A nanobody against a Nocardia DUF397 protein

Let's begin with the surface our binder covers. The target is a DUF397 domain-containing protein from Nocardia, and the site takes in two helical stretches and nearby loops, where acidic side chains lie among hydrophobic ones. Every structure and effect here is computed by a prediction model, and none has been confirmed by experiment.

Here is the target: MSTSFFKSTFSGSDQTCVEVAHRTDTVLIRDSKYTGPVHEQPTVSVPASDWPAFLDLVLSLRSGKPGGAVEIALHPDGGATIVGEGAALVYNADEWDAFAKGVADGEFDRH

And here is the starting nanobody: EVQLLESGGGEVQPGGSLRLSCAASGFTISVYNMSWYRQAPGKQREWVSIIRYGGSPKYAESVKGRFTISRDNAKNTLYLQMSSLRAEDTAVYYCARVRRFYDETSESSVNYWGQGTLVTVKP

Predicted structure:
């Protein structure tokens, strides 16, 4: 069974990006820049119940914790780090901007 | 689950006032763009007003000066205060959460619709 990761429509086809997959009880986040073995790829897991707060935090343009152990740390240059249990995903300003635009347009909402 | 629930519709005489409410759940209203649309009998649904994250409200020309969009972030509720109502304001009014990076007056910008609330202005 494959996990269906997707990215913001504001990311170019060759742009490295935030990738997201919706699971039953969690949302998985990973970094398209990763080039190692797939089974070792760092992944942040956000409980589905925390996902609306995660998205709200992205749109508030502030660092913080939407719930549990997950944290968003904004960088002064416009990038961000998503910190979870056992993983930290570092995004540059272009990657984060494209992600945030997708969030604002509802692209990452759970259905 | 995202839900938008309108209320406050009813009958009113010309020149009268109504306040529509839209209770939002499943997201925080203050960080999204929110709009009102309306659909009169036999017509296409049309944009009425938008309140934007970090921006000024905007209004369709036909309602400027008569309608005011606002939100109460503590109640997670969007409002449309309507005054100086006219027969042509008769319509089903819809609350909508809209995309930030799309034509904000286009119906295609809408992510989620409410079920609507009927406003009837007596002839």
């Amino acid at each position: 069974m494959s996990t269906s990761f997707f990215k913001s429509t504001f990311s170019g086809s060759d742009q490295t990006c935030v990738e997201v997959a919706h699971r039953t009880d969690t949302v998985l986040i990973r970094d398209s820049k990763y080039t190692g073995p797939v089974h070792e790829q760092p992944t942040v897991s956000v409980p589905a119940s925390d996902w609306p707060a995660f998205l709200d935090l992205v749109l508030s343009l502030r660092s913080g914790k939407p719930g549990g152990a997950v944290e968003i740390a904004l960088h002064p240059d416009g990038g961000a780090t998503i910190v979870g249990e056992g993983a930290a995903l570092v995004y540059n300003a272009d990657e984060w901007d494209a992600f945030a635009k997708g969030v604002a347009d509802g692209e990452f909402d759970r259905h | 689950e995202v839900q938008l629930l309108e209320s406050g519709g009813g009958e009113v005489q010309p020149g009268g006032s109504l306040r529509l409410s839209c209770a939002a759940s499943g997201f925080t209203i203050s960080v999204y763009n929110m709009s009102w649309y309306r659909q009169a009998p036999g017509k296409q649904r049309e944009w009425v007003s938008i309140i934007r994250y970090g921006g000024s409200p905007k209004y369709a020309e036909s309602v400027k000066g008569r309608f005011t969009i606002s939100r109460d972030n503590a109640k997670n509720t969007l409002y449309l205060q309507m005054s100086s109502l006219r027969a042509e304001d008769t319509a089903v009014y819809y609350c909508a959460r809209v995309r930030r990076f799309y034509d904000e007056t286009s119906e295609s910008s809408v992510n989620y619709w409410g079920q609507g609330t009927l406003v009837t202005v007596k002839p």

We number each chain sequentially, with no antibody numbering scheme. The binder's first recognition loop, CDR1, lies against target Asp56 and Leu59. Its third, CDR3, covers the helix end at target Ala104 and Asp105, along with Asp109 beyond it.

Our first candidate is F101N, in CDR3. Binder Phe101 rests against target Phe10, Lys101 and Asp105, and its backbone hydrogen-bonds to Asp105. Scoring F101N suggests much poorer binding. The model cannot place this binder reliably, probably because a small polar amide cannot replace the ring's broad packing surface.

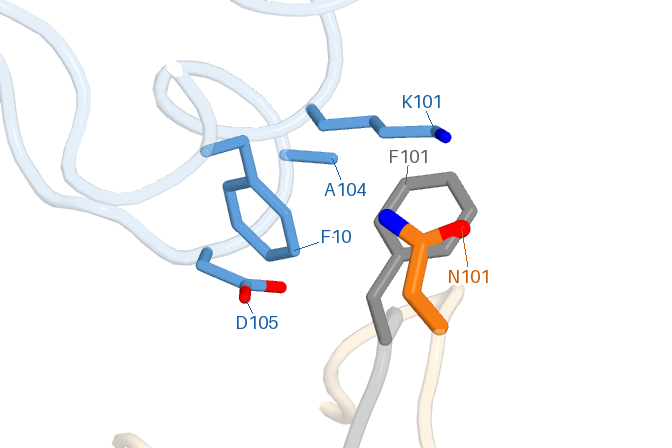
F101N beside target Phe10, Lys101, Ala104 and Asp105, with the old side chain gray, the new one orange and target residues blue. Throughout, dashed lines are the polar contacts of just the one model drawn; the text counts only contacts that most of the models share.

Next comes F101Y, at the same ring between target Phe10, Lys101 and Asp105. The prediction places it about level with the starting design. Tyrosine makes the same contacts, and its hydroxyl seems to add little here. We keep the starting design.

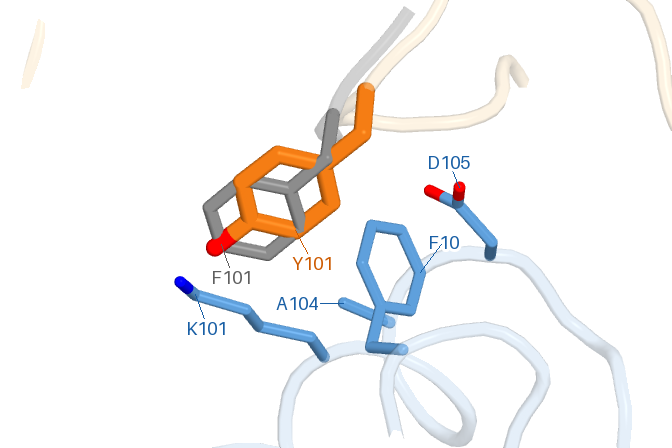
F101Y beside target Phe10, Lys101, Ala104 and Asp105.

Now take Y32R and R100Q together. In CDR1, binder Tyr32 leans on target Leu59. In CDR3, Arg100 touches target Ala104 and bonds through its backbone to Asp105. The binder bearing both is predicted to stick better than the start, and becomes the best design so far.

Arg32 still touches Leu59, and adds hydrogen bonds to the backbone of target Val103 and Ala104 and a salt bridge to Asp109. Gln100 keeps the old contacts, while binder Tyr53 gains a hydrogen bond to Leu59's backbone. Arginine plausibly suits the exposed carbonyls at a helix end, though this candidate alone cannot divide the credit.

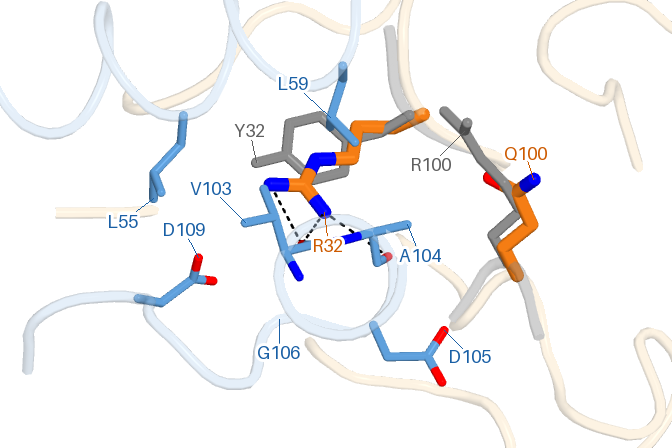
Y32R and R100Q among target Leu59, Val103, Ala104, Asp105 and Asp109.

R97Y replaces a CDR3 arginine that forms a salt bridge with target Asp109. Scoring it suggests far weaker binding, so Arg97 stays. No dependable arrangement of the complex emerges. Tyrosine is neutral, and losing the charge pair is the likely cause.

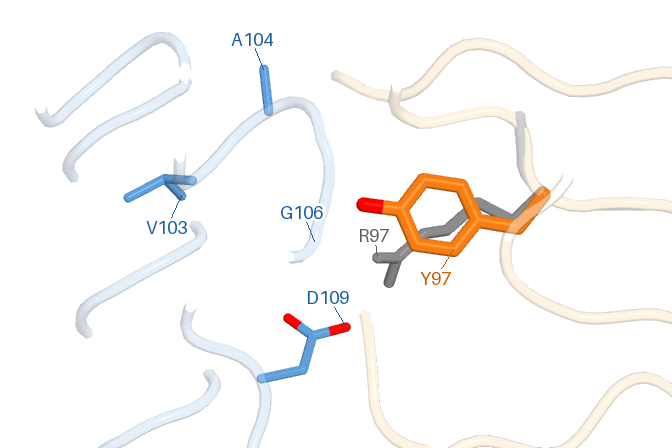
R97Y, laid onto the earlier design's pose, with target Val103, Ala104, Gly106 and Asp109.

With R32I we change the binder arginine that spans target Leu59, Val103, Ala104 and Asp109. The calculation puts this candidate far below the best design so far, with no settled position on the target. Isoleucine might pack against leucine, but its side chain offers neither hydrogen bonds nor charge, and presumably lacks the reach.

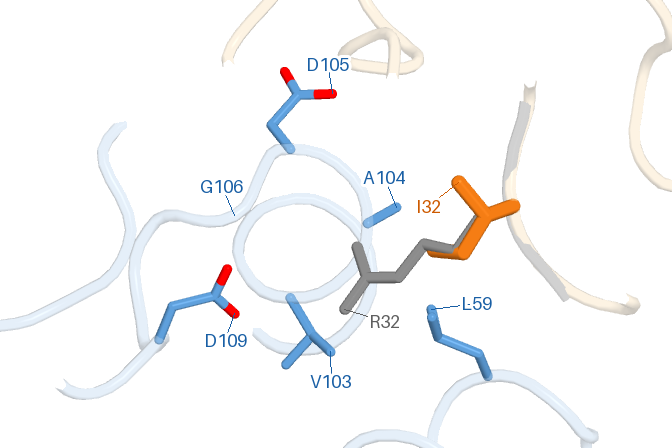
R32I, laid onto the earlier design's pose, with target Leu59, Val103, Ala104 and Asp109.

Consider Q100Y, where the binder's glutamine touches target Ala104 and makes a backbone hydrogen bond to Asp105. This binder is expected to hold much less well than the best design so far. Both contacts survive, although binder Tyr53 loses its bond to target Leu59. A rigid ring may fit less easily than flexible glutamine or arginine, but the contacts don't explain so large a drop.

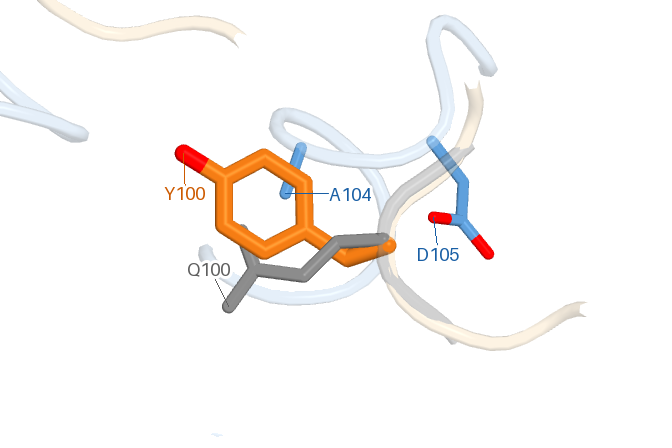
Q100Y beside target Ala104 and Asp105.

R32V returns us to the CDR1 arginine linking target Leu59, the helix end and Asp109. Scoring points to much poorer binding, and we keep Arg32. The model finds no convincing placement. Valine, like isoleucine, is short and branches near the backbone. Since the original tyrosine did support a complex, length or shape probably matters here as well as charge.

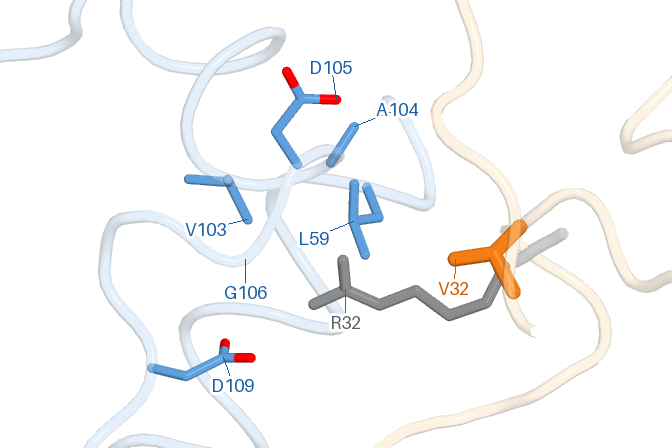
R32V among target Leu59, Val103, Ala104 and Asp109.

Elsewhere in CDR1 we have T28K. Binder Thr28 lies against target Asp56 and hydrogen-bonds to it. The prediction places T28K above the best design so far, and we carry it forward. Lys28 packs against Asp56 and bonds to it through the backbone, while binder Phe101 gains contact with target Ala104. A positive charge may suit this acidic spot, even with the target's own Arg62 close by.

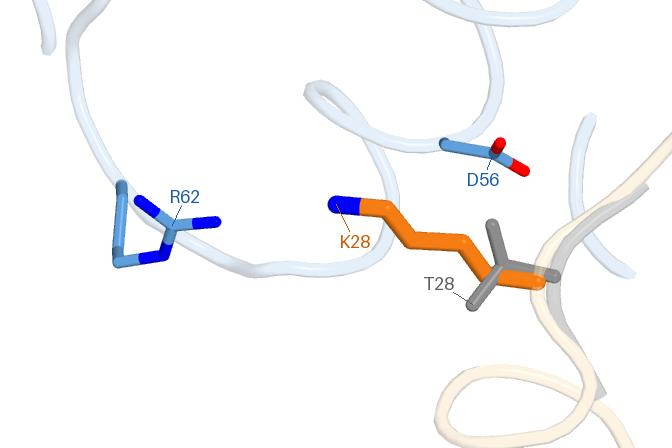
T28K beside target Asp56 and Arg62.

On this background we revisit F101Y, with the binder's ring now touching target Phe10, Lys101, Ala104 and Asp105. The binder bearing it is predicted to stick better, and becomes the best design so far. Its contacts are unchanged, so they don't explain the gain. Notice that this substitution was neutral earlier: its value apparently depends on the rest of the binder.

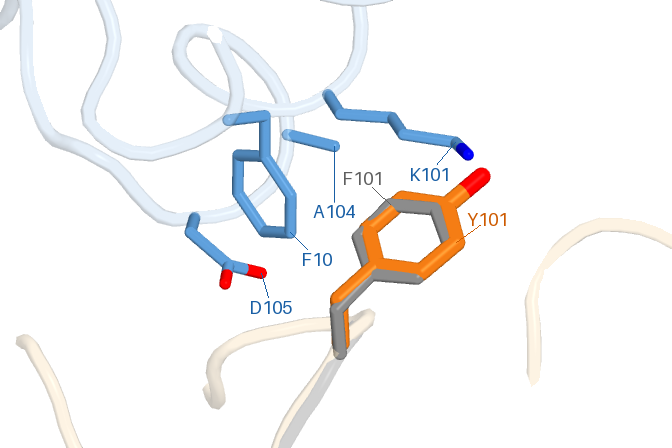
F101Y among target Phe10, Lys101, Ala104 and Asp105.

K28T puts threonine back where the binder's lysine meets target Asp56. Scoring the reversal suggests poorer binding, so Lys28 stays. Threonine keeps the packing and the backbone bond, and even adds a hydrogen bond to Asp56. Lysine's charge or length seems to be worth more than that bond.

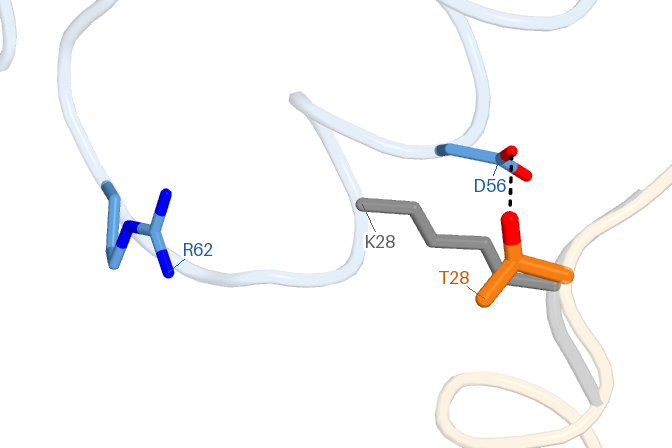
K28T beside target Asp56 and Arg62.

Now we pair F27Y with K28H in CDR1. Binder Phe27 only grazes target Asp56, while Lys28 packs against it and bonds to it through the backbone. The pair is computed to fall far below the best design so far. Tyr27 remains peripheral, His28 adds a hydrogen bond to Asp56, and binder Val31 now touches Asp56 too. These gains don't account for the result. Histidine's largely absent charge could be responsible, or the new hydroxyl could disturb the loop.

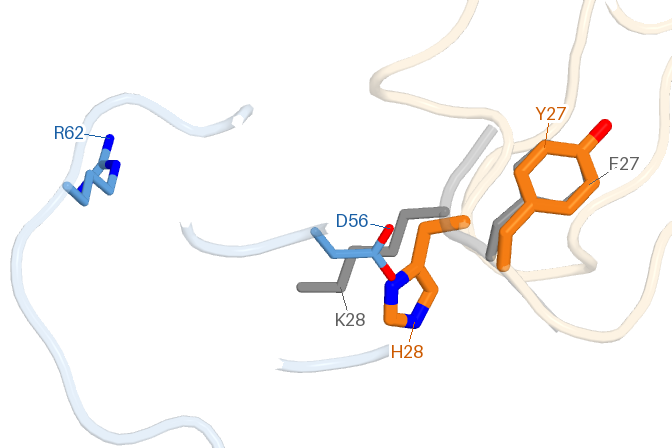
F27Y and K28H beside target Asp56 and Arg62.

Q100R restores arginine where binder Gln100 meets target Ala104 and Asp105. This binder is predicted to hold about as well as the best design so far, and we retain glutamine. The local contacts persist, and binder Tyr53 loses its bond to target Leu59 at no apparent cost. We can infer that Y32R probably drove the earlier paired gain, and that losing this bond is unlikely to explain Q100Y.

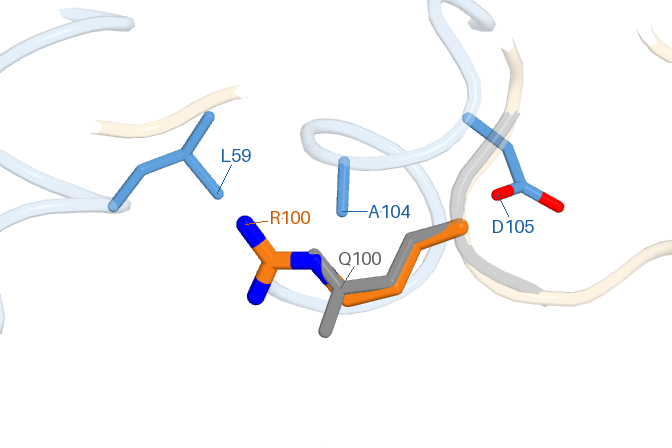
Q100R with target Leu59, Ala104 and Asp105.

Y101H changes the binder ring lying against target Phe10, Lys101, Ala104 and Asp105. Scoring suggests weaker binding, so tyrosine stays. Histidine adds a hydrogen bond to Asp105 but loses touch with Ala104. Taken with asparagine's result, this suggests that the site favors a large ring over extra polarity.

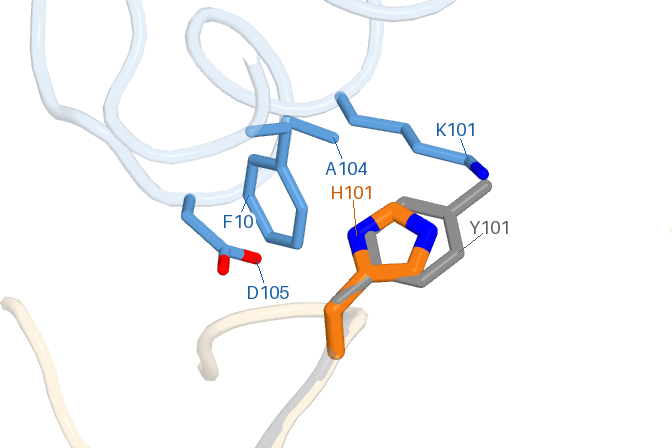
Y101H among target Phe10, Lys101, Ala104 and Asp105.

Back in CDR1, V31E replaces a valine resting on target Leu59. The prediction ranks it far beneath the best design so far, and leaves the binder's position uncertain. Glutamate would bring a charge against leucine and near the target's acidic Asp56, and both are likely to be unfavorable.

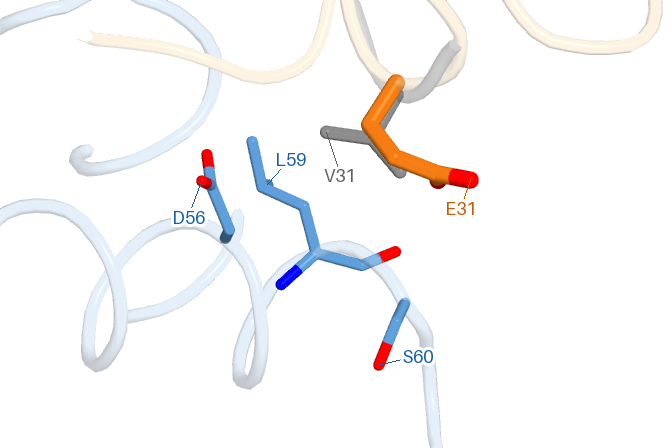
V31E, laid onto the earlier design's pose, with target Asp56, Leu59 and Ser60.

Another candidate combines F27V in CDR1 with V98A in CDR3. Binder Phe27 just brushes target Asp56, as Val98 does target Ala104. This binder is expected to stick far less well than the best design so far, and yields no trustworthy complex. Both substitutions remove hydrophobic bulk that may support the loops from within, but we can't tell which matters.

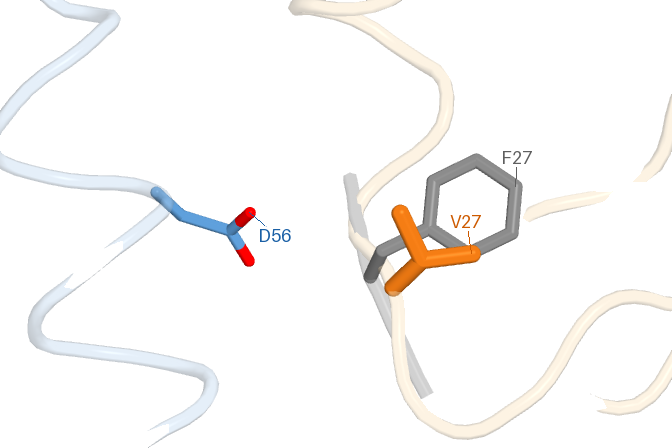
F27V beside target Asp56.

G54D takes us to CDR2, where the binder's glycine has no consistent contact with the target. Scoring it suggests better binding, and we carry it forward. Aspartate makes no lasting contact either, and neighboring Tyr53 loses its bond to target Leu59. The contacts leave this gain unexplained, though replacing glycine might restrain the loop.

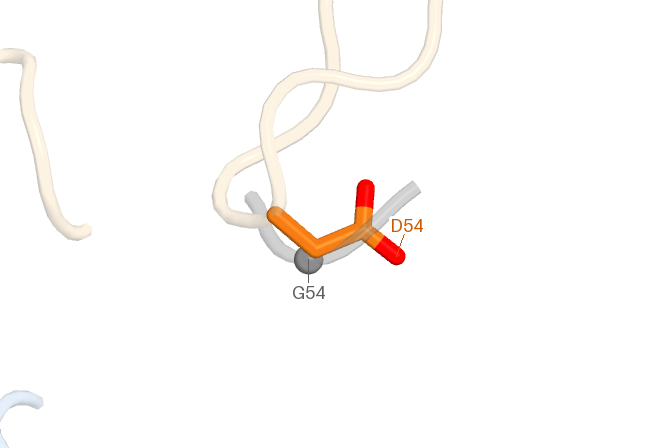
G54D, with no target residue near enough to be drawn.

R99H changes a CDR3 arginine that lies along target Asp105. The calculation places it far below the best design so far, so Arg99 stays. The model no longer seats the binder with confidence. Histidine is shorter and mostly neutral, so it probably matches this acidic surface poorly.

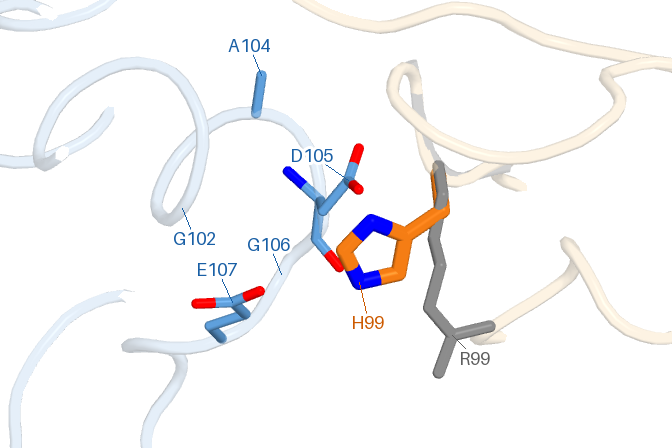
R99H, laid onto the earlier design's pose, with target Ala104, Asp105 and Glu107.

The best design overall carries T28K, Y32R, G54D, R100Q and F101Y. Its interface is modelled with confidence, and it is predicted to bind far better than the start.

Here is its sequence: EVQLLESGGGEVQPGGSLRLSCAASGFKISVRNMSWYRQAPGKQREWVSIIRYDGSPKYAESVKGRFTISRDNAKNTLYLQMSSLRAEDTAVYYCARVRQYYDETSESSVNYWGQGTLVTVKP

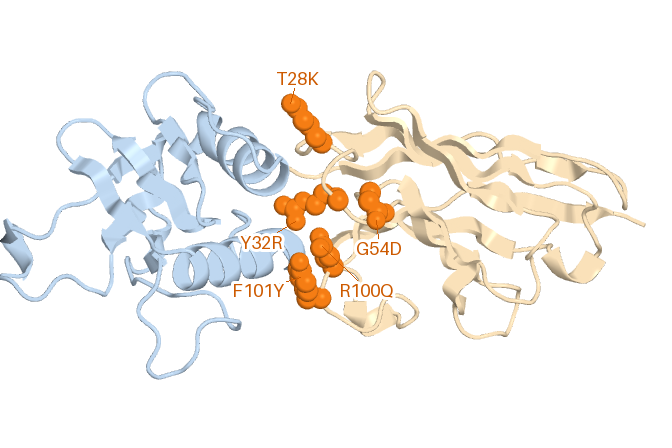
The whole final complex, with the target pale blue, the binder pale orange and side chains that differ from the start as orange spheres.

So what does this target want? The predictions favor long, positive side chains facing its acids: binder Lys28 at target Asp56, Arg99 at Asp105, and Arg32 and Arg97 at Asp109, with Arg32 also bonding to the helix end. They favor hydrophobic valine at binder position 31 against target Leu59, and a large aromatic ring at 101, preferably tyrosine in the later designs. Binder position 100 accepts flexible glutamine or arginine, and aspartate is preferred to glycine at 54 for reasons that remain unclear.

On the binder, the predictions argue against short branched residues at 32, an acid at 31, tyrosine at 100, smaller polar residues at 101, and giving up Arg97 or Arg99. They also suggest caution with Phe27 and Val98, although those were changed only in paired substitutions. And an added hydrogen bond, at 28 or 101, does not by itself bring better predicted binding.